Reshaping a minibinder against a Parabacteroides phage protein

The starting design was a helical minibinder of 84 residues, modelled with its second helix lying against a phage protein from Parabacteroides. The target sequence may be just one domain of that protein. All structures and binding effects here were computed, so however plausible, they are predictions and not measurements.

Target: MKQVNFQELNVEFAINEFKNMDFRADIGNAIHRQAVNVPMAELARKIYYSDGPVEIEDKDYETMMTIIEHSFSLIVPAAVKRSTSEVEPVKDEEDGKC

Starting binder: SFFEKVAGLSEEESEEYLELYLRVQFGLPAEVGEKIVSWLYNGEFDEEKVKKILEKQGMSEEEIERQIKIMRRLYSLIRKAKNN

Folding the sequences together gives this model.
């Protein structure tokens, strides 16, 4: 599972010069206009309305990255990758054996 | 965020300038963003021409209106800086 804060994307706008930028609307809209199924449309809305980090399943992340690579300057997908962290799935604490 | 002040603009205006510039330059495919930024710098901002380009990118009317508002504000800051 991946985690990205689209409100504070770390954009490298010049060699070794960075600025955190809010791309929630830009990325949310790009995914929404290219969504071919409900999960991607739901992800687009989740990103658009997000406040802080967004957790994204690995397969949806790969689909999203393909969309981003074709919708923006390549600086943006690079910023998304730089701003992505791995999140371990939360395991159930419930004992399945009694 | 602090960054280099643009001549003819306040620090707040200079931060806004950088943010809007980067959004226009990078929030579109590179060749499209570069072309639009060049038009803004050269005083050649034609909103109808830009709208047609953004329509070809697949943007909705609402997305296009948002982008045009960003470009109008960036254009005003560019002109203010040049008139310093």
């Amino acid at each position: 599972m991946k985690q990205v804060n689209f409100q504070e994307l770390n954009v490298e706008f010049a060699i070794n010069e960075f600025k955190n930028m809010d791309f929630r609307a830009d990325i949310g809209n790009a995914i929404h206009r290219q969504a071919v199924n409900v999960p991607m449309a739901e992800l687009a809305r989740k990103i658009y309305y997000s406040d802080g980090p967004v957790e994204i399943e690995d397969k949806d992340y790969e689909t999203m990255m393909t969309i981003i690579e074709h919708s923006f300057s390549l600086i943006v997908p690079a910023a998304v990758k730089r701003s992505t962290s791995e999140v371990e799935p939360v395991k159930d604490e419930e004992d399945g054996k009694c | 965020s602090f960054f280099e002040k643009v001549a003819g603009l306040s620090e707040e205006e200079s931060e806004e300038y950088l943010e809007l510039y980067l959004r226009v330059q990078f929030g579109l495919p590179a060749e499209v963003g570069e072309k639009i930024v060049s038009w803004l710098y050269n005083g050649e901002f034609d909103e109808e021409k830009v709208k047609k380009i953004l329509e070809k990118q697949g943007m909705s009317e609402e997305e296009i209106e948002r982008q045009i508002k960003i470009m109008r504000r960036l254009y005003s800051l560019i002109r203010k800086a040049k008139n310093n």

Along that second helix, the binder's Leu18, Glu19 and Leu22 rested on a patch formed by the target's Phe13, Lys19 and Met21. Binder Arg23 touched target Met21, hydrogen-bonded to the backbone of Asp22 and made a salt bridge with Asp26. Binder Phe26 nestled among the target's Val11, Phe13, Ser73 and Ile75.

Both Phe26 and the binder's loop residue Leu28 made backbone hydrogen bonds with target Ser73, while Pro29 next door leaned on target Ser71. From the binder's fifth helix, Glu63 touched target Asn29 and paired with Arg33, and Arg66 paired with target Asp26.

Each mutant below carried a set of swaps in the binder and was compared with the baseline, the best design up to that point.

1. For the Glu19Arg/Phe26Arg mutant, predicted affinity fell far below the baseline. No reliable bound structure emerged, so only the old contacts offer clues. One arginine put a positive charge beside target Lys19, and the other replaced a ring in a largely greasy pocket, where a charge is costly to bury. Either could have done the damage.

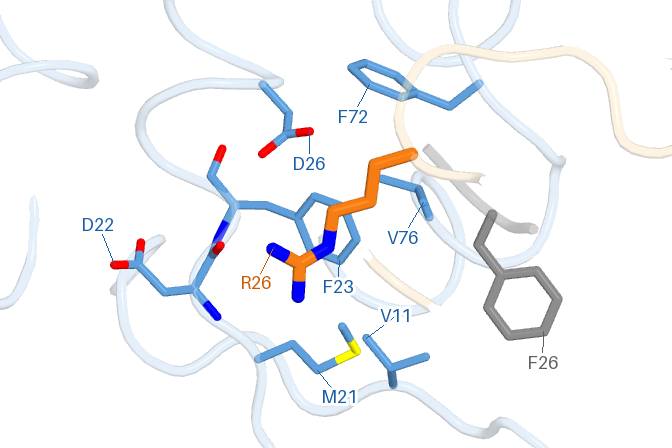
Phe26Arg laid onto the earlier design's pose near target Val11, Phe23 and Val76, with the old side chain gray, the new one orange and target residues blue. Dashes in these pictures mark polar contacts in a single prediction; only those that persist from model to model count as bonds in the text.

2. Glu19Arg/Phe26Asn was expected to bind much less tightly than the baseline. Again the model could not place the binder with confidence. Asparagine is neutral, but it is small and polar, a poor stand-in for a ring against target Phe13 and Ile75. With Arg19 in both mutants so far, the blame could not be divided.

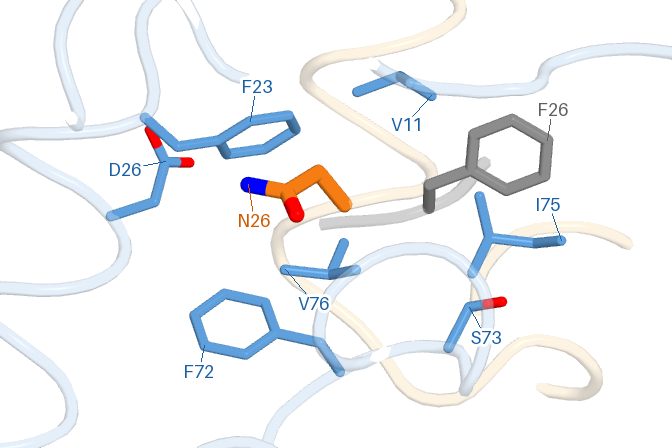
Phe26Asn laid onto the earlier design's pose, with target Val11, Phe23, Ser73 and Ile75 around it.

3. Pro29Trp/Met59Asp appeared highly detrimental to predicted binding. Asp59 gained a salt bridge with target Arg33, which methionine had only grazed, and Trp29 lay against the same arginine instead of target Ser71. However, binder Phe26 and Leu28 both lost their backbone bonds to target Ser73, and binder Arg23 left target Met21. Trading a rigid proline for a bulky ring may have pulled the loop out of position.

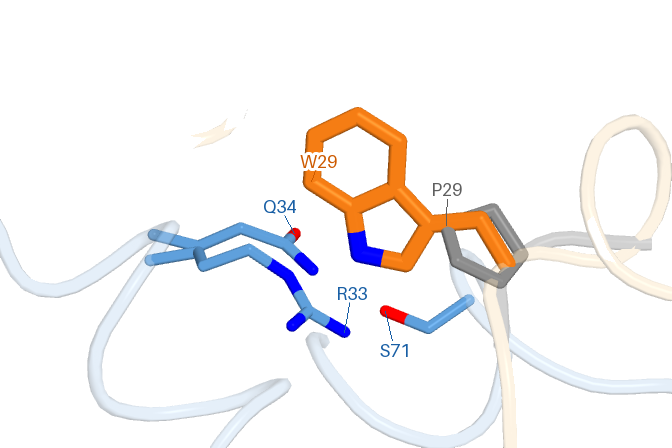
Pro29Trp near target Arg33, Gln34 and Ser71, with the old binder laid onto the new pose.

4. The Ala7Lys/Arg66Tyr/Gln67Tyr mutant probably bound far better, according to the model, and became the baseline. Tyr66 gave up arginine's salt bridge with target Asp26 and settled against Ala25. Tyr67 both touched and hydrogen-bonded to target Asp26, which glutamine had hardly reached. Position 7 had no lasting contact before or after.

Elsewhere, binder Arg23 picked up target Phe23 and binder Met59 picked up target Arg33, although Phe26 lost its contacts with target Val11 and Ser73. Tyrosine offers both a broad face and a hydroxyl, which plausibly suited a helix displaying alanine beside aspartate. The gain still belonged to all three swaps together.

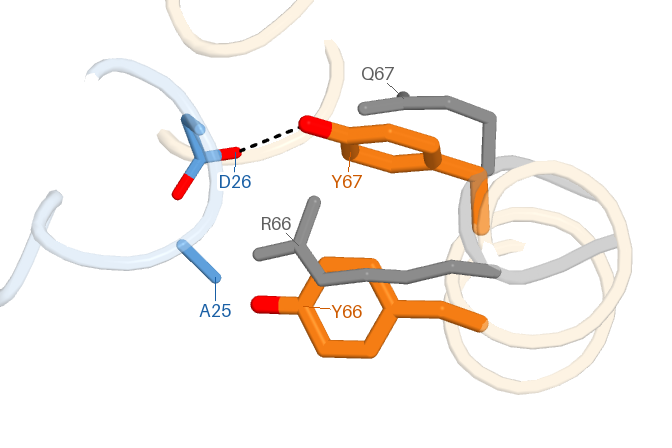
Arg66Tyr and Gln67Tyr beside target Ala25 and Asp26.

5. Carrying Ala30Val/Met59Tyr, the binder was predicted to bind worse than the baseline. Val30 still touched target Phe72 and Ser73 but lacked alanine's backbone hydrogen bond to Ser71, perhaps because a branched side chain sat awkwardly there. Tyr59 kept the contact with target Arg33 and added a hydrogen bond, and binder Glu63 gained one to target Asn29. The extra bonds did not add up to a better design.

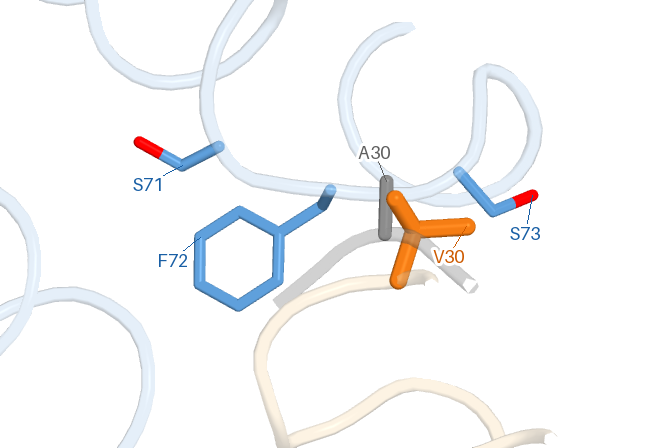
Ala30Val next to target Ser71, Phe72 and Ser73.

6. Had the binder taken on Ser1Asn/Phe26Asn, the expected result would have been a loss of binding. Position 1 only brushed the target in either form. Asn26 hydrogen-bonded to target Ser73, restored the backbone bond there and stayed against Ile75, but it lost the ring's contacts with target Phe13 and Phe23. Polar bonds seemed a poor exchange for that aromatic packing.

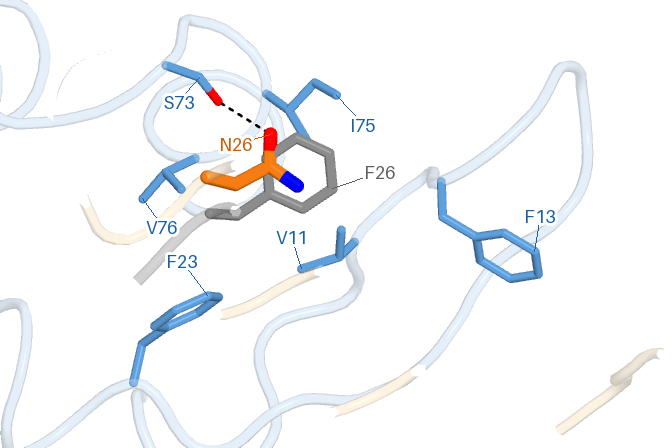
Phe26Asn among target Phe13, Phe23, Ser73 and Ile75.

7. For Glu19Asp/Leu22Phe, computed affinity dropped far below the baseline. The shorter Asp19 scarcely reached target Met21, where glutamate had rested. Phe22 touched the same target residues as leucine, namely Phe13, Lys19 and Met21, but its binder neighbours Leu18 and Arg23 lost target Phe13 and Phe23 respectively. The larger ring may have crowded the helix, and renewed backbone bonds to target Ser73 did not compensate.

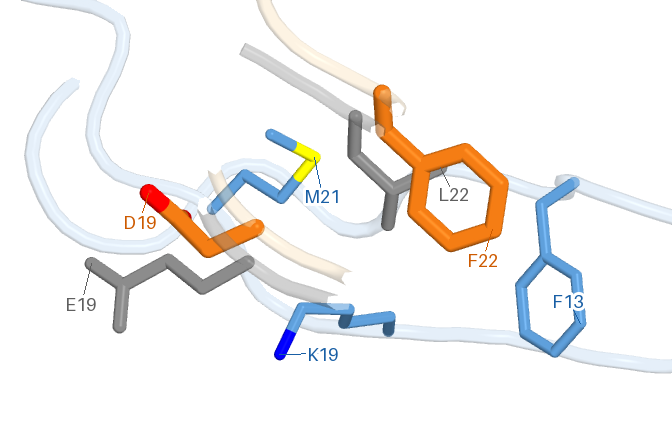
Leu22Phe and Glu19Asp facing target Phe13, Lys19 and Met21.

8. The Phe3Arg/Leu22Ile mutant was predicted to bind more tightly than the baseline, and it took over that role. Ile22 kept all of leucine's partners and also reached target Val11. Binder Arg23 added packing against target Asp26, and binder Phe26 recovered its contact and backbone bond with target Ser73. Isoleucine is leucine's size but branches closer to the backbone, so a better-fitting shape is a reasonable inference. Position 3 made no steady contact either way, though an indirect contribution cannot be excluded.

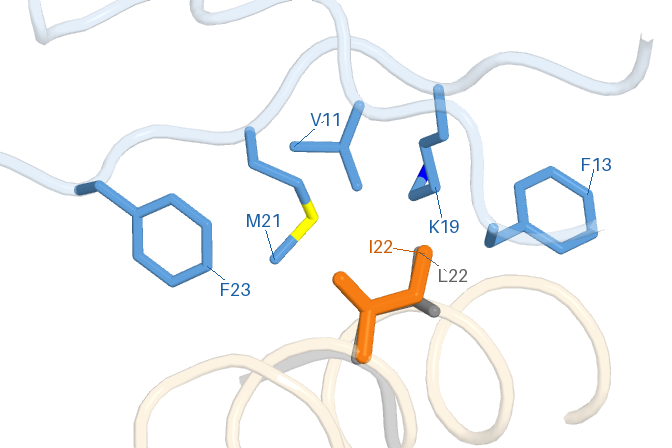
Leu22Ile with target Val11, Phe13, Lys19, Met21 and Phe23.

9. Tyr41Val/Tyr67Met appeared detrimental to modelled binding. Position 41 stayed clear of the target. Met67, lacking a hydroxyl, lost the hydrogen bond to target Asp26 and found no other partner. Binder Tyr66, which in this baseline also touched and hydrogen-bonded to that aspartate, let go too, and binder Arg23 left target Met21. The tyrosines may have supported each other, although shrinking residue 41 could also have disturbed the fold.

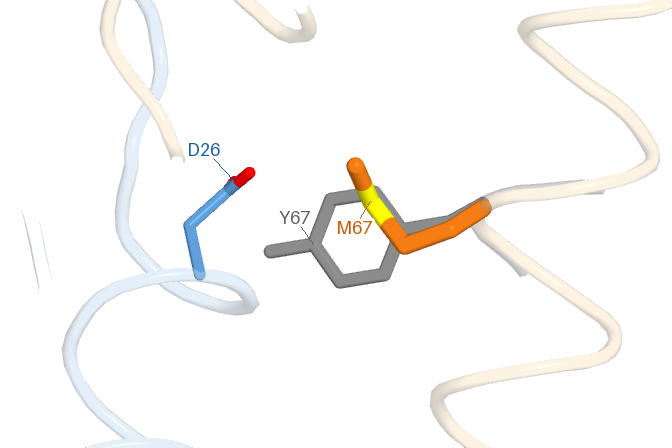
Tyr67Met opposite target Asp26.

10. The Lys5Leu/Met59Leu/Glu62Gly mutant probably bound about as well as the baseline in the model, and was not kept. Positions 5 and 62 had no steady hold on the target before or after, and Leu59 lay against target Arg33 as methionine had. One flexible hydrophobic side chain seemed to serve as well as another there. Binder Ile22 lost target Val11 at no evident cost, suggesting that this contact was dispensable.

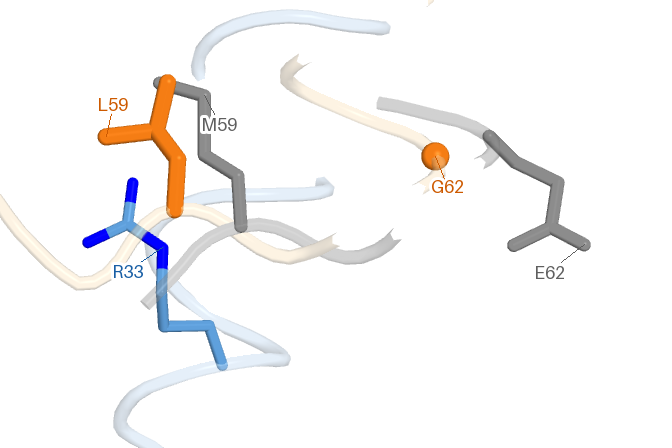
Met59Leu and Glu62Gly near target Arg33.

11. Carrying Leu18Phe/Ile22Pro, the binder was computed to bind far worse than the baseline. Phe18 kept leucine's contacts with target Phe13 and Lys19, but Pro22 held only target Met21, giving up Val11, Phe13 and Lys19. Binder Glu19 replaced Glu15 as the salt-bridge partner of target Lys19, and both Glu19 and Arg23 left target Met21. Proline cannot donate a helix's backbone hydrogen bond, so it likely distorted the main binding helix as well as leaving the patch underfilled.

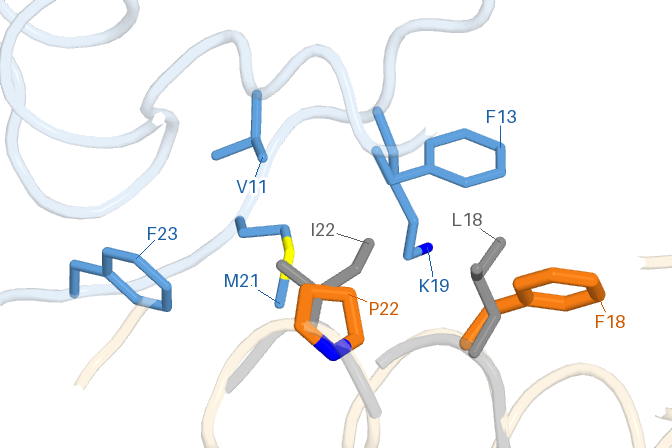
Ile22Pro and Leu18Phe against target Val11, Phe13, Lys19 and Met21.

12. Had the binder adopted Glu15Gln/Gly27Lys/Leu28Ile, the predicted result would have been a large loss of binding. There was no trustworthy complex to inspect. Gln15 removed the charge that had paired with target Lys19. Lys27 put a long side chain where glycine had just skimmed target Phe23 and Phe72, and Ile28 added branching next to a backbone that had bonded to target Ser73. Any of these could have mattered.

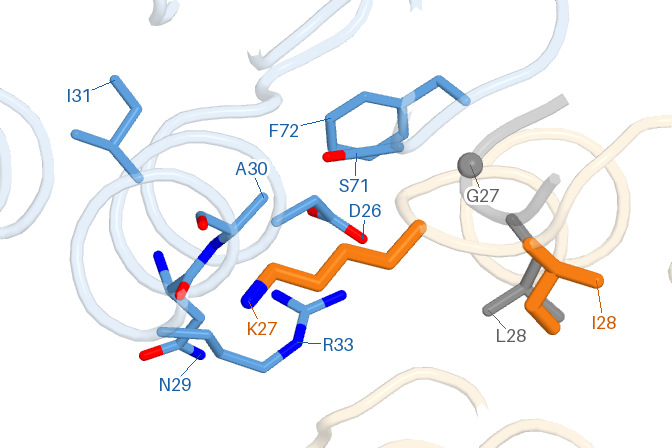
Gly27Lys and Leu28Ile laid onto the earlier design's pose near target Asp26, Asn29, Ser71 and Phe72.

13. For the Leu18Trp/Gly58Glu mutant, predicted affinity fell relative to the baseline. Trp18 stayed on target Phe13 but lost Lys19, and binder Ile22 slipped off target Val11. Glu58 came no closer to engaging target Arg33 than glycine had, so the opposite charges formed no salt bridge. Tryptophan may have been too bulky for leucine's spot, or the loop may have missed glycine's flexibility.

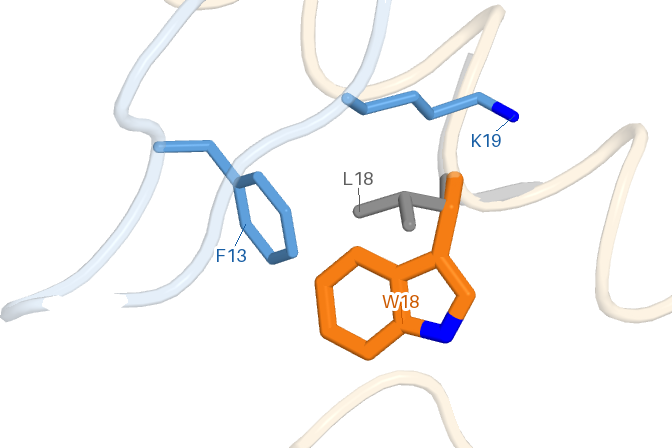
Leu18Trp beside target Phe13 and Lys19.

14. Glu19Asp/Leu28His was expected to bind as well as the baseline, which stayed in place. Asp19 still rested on target Met21 and His28 kept the backbone bond to target Ser73, though binder Ala30 lost touch with that serine. A bond made by the main chain can survive a new side chain if the loop keeps its shape. The tolerance of Asp19 here also pointed to Leu22Phe as the likelier problem in mutant 7.

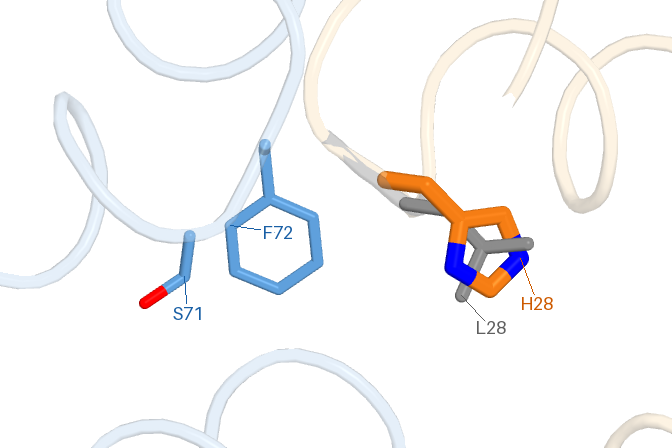
Leu28His near target Ser71 and Phe72.

15. Glu19Arg/Glu63Leu appeared very detrimental to predicted binding. Arg19 kept target Met21 and gained a hydrogen bond to the backbone of target Asn20, but it pressed its positive charge close to target Lys19. Leu63 retained target Asn29 while losing both the packing and the salt bridge with Arg33, and binder Met59 lost that arginine too. Adding a repulsion while removing an attraction would plausibly explain the drop.

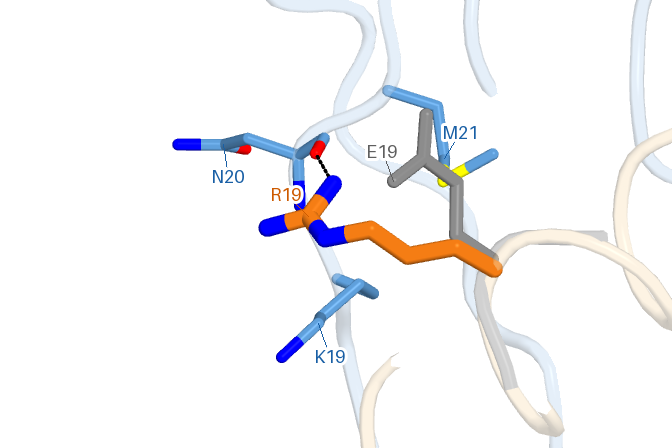
Glu19Arg alongside target Lys19, Asn20 and Met21.

16. The Phe26Tyr/Pro29Leu/Glu63Lys mutant probably bound far worse, going by the model. Tyr26 exchanged target Phe13 for Phe23 and lost its backbone bond to Ser73, as did binder Leu28. Leu29 still touched target Ser71, and binder Ala30 shifted towards Ser71 and Phe72. Lys63 hydrogen-bonded to target Asn29 but could not pair with the positive Arg33. A hydroxyl in the pocket, a looser loop and a reversed charge were all credible causes.

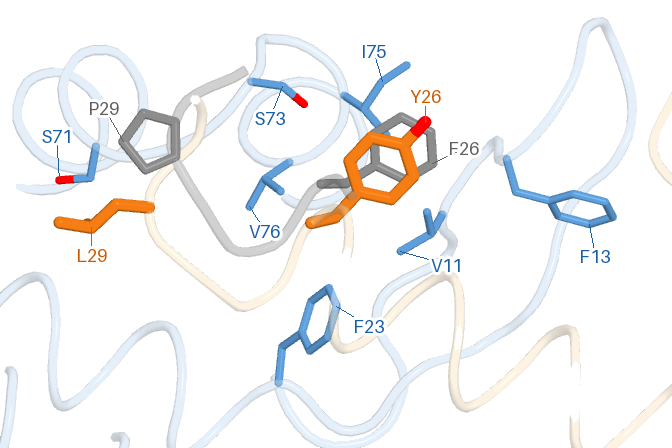
Phe26Tyr and Pro29Leu with target Phe13, Phe23, Ser71, Ser73 and Ile75.

17. Carrying Glu19Asp/Gly27Asp/Tyr66Trp, the binder was predicted to bind much like the baseline, and did not replace it. Asp19 again held target Met21. Trp66 covered target Ala25 and Asp26 without tyrosine's hydrogen bond, hinting that the ring mattered more than the hydroxyl. Asp27 touched target Phe72 and Asp26, bringing like charges together, while binder Ile22, Pro29 and Ala30 each shed a contact. New packing may have offset those costs, but the contacts do not clearly explain the tie.

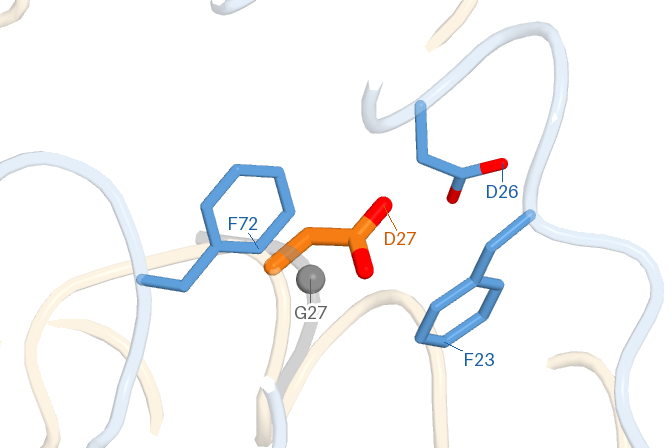
Gly27Asp near target Phe23, Asp26 and Phe72.

18. Had the binder taken on Gln25Val/Phe26Ile, a large loss of binding would have been expected. Position 25 only grazed target Ser73 in both forms. Ile26 kept target Phe13, Ile75 and the backbone bond to Ser73, but no longer packed against that serine. It gained target Val11 as binder Ile22 lost it. Such modest changes hardly explain so large a drop, though the pocket may prefer a flat ring, and both new residues are β-branched, which helices tend to disfavor.

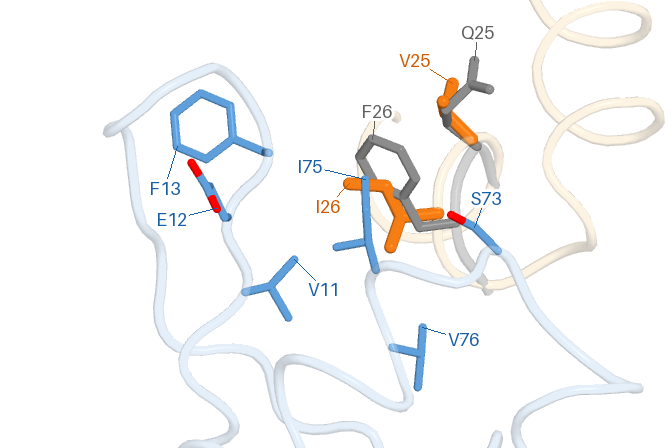
Phe26Ile and Gln25Val by target Val11, Phe13, Ser73 and Ile75.

19. For Leu18Ile/Arg23Asn/Gly27Glu, predicted affinity fell far below the baseline, and no dependable bound structure was found. Arg23 had touched the target's Met21, Phe23 and Asp26, bonded to the backbone of Asp22 and formed a salt bridge with Asp26. A short, neutral asparagine was unlikely to do all that. Glu27 also added negative charge near target Asp26, and Ile18 reshaped the side chain facing target Phe13 and Lys19. Since an acid at 27 had been tolerated in mutant 17, the missing arginine was the leading suspect, though it was never tested alone.

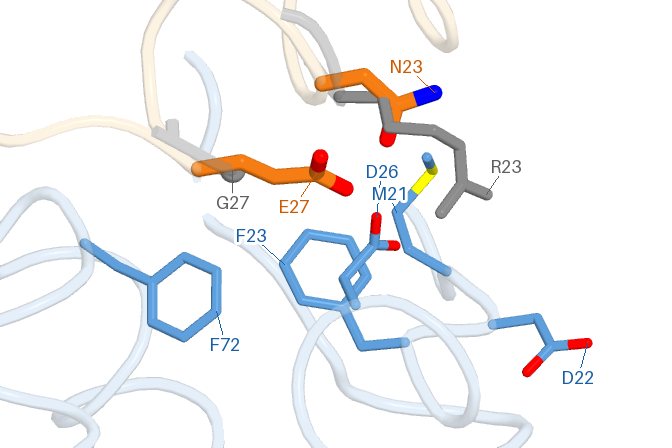
Arg23Asn and Gly27Glu laid onto the earlier design's pose near target Met21, Asp22, Phe23 and Asp26.

The best design overall was mutant 8, which combined Ala7Lys/Arg66Tyr/Gln67Tyr with Phe3Arg/Leu22Ile. It was predicted to bind far better than the starting design, and its interface was modelled with confidence.

Final binder: SFREKVKGLSEEESEEYLELYIRVQFGLPAEVGEKIVSWLYNGEFDEEKVKKILEKQGMSEEEIEYYIKIMRRLYSLIRKAKNN

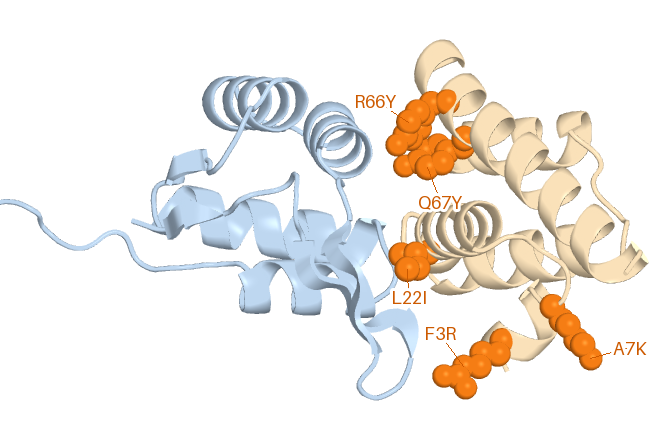
The whole final complex, with the target pale blue, the binder pale orange and the side chains that differ from the start as orange spheres.

So what did this target want? Bearing in mind that swaps always came in groups, the predictions favored medium-sized aliphatic side chains, binder Leu18 and Ile22, over the target's Phe13, Lys19 and Met21. They also favored phenylalanine at binder position 26, against target Phe13, Ser73 and Ile75. Mutants with larger rings at 18 or 22, proline at 22 or any replacement at 26 all fared worse.

Around target Ala25 and Asp26, the favored arrangement was binder Arg23 for the salt bridge, an aromatic ring at 66 and a hydrogen-bonding tyrosine at 67. The target's positive residues were best met by acids: binder Glu15 and an acid at 19 near Lys19, and Glu63 against Arg33, backed by methionine or leucine at 59. Arginine at 19 and the loss of the acid at 63 appeared only in much weaker predicted binders.

Finally, the predictions favored preserving the binder's backbone bonds from positions 26 and 28 to target Ser73, with Pro29 and a small Ala30 left in place. Histidine at 28 and aspartate at 27 were tolerated, but the longer charged side chains tried at 27 are best avoided.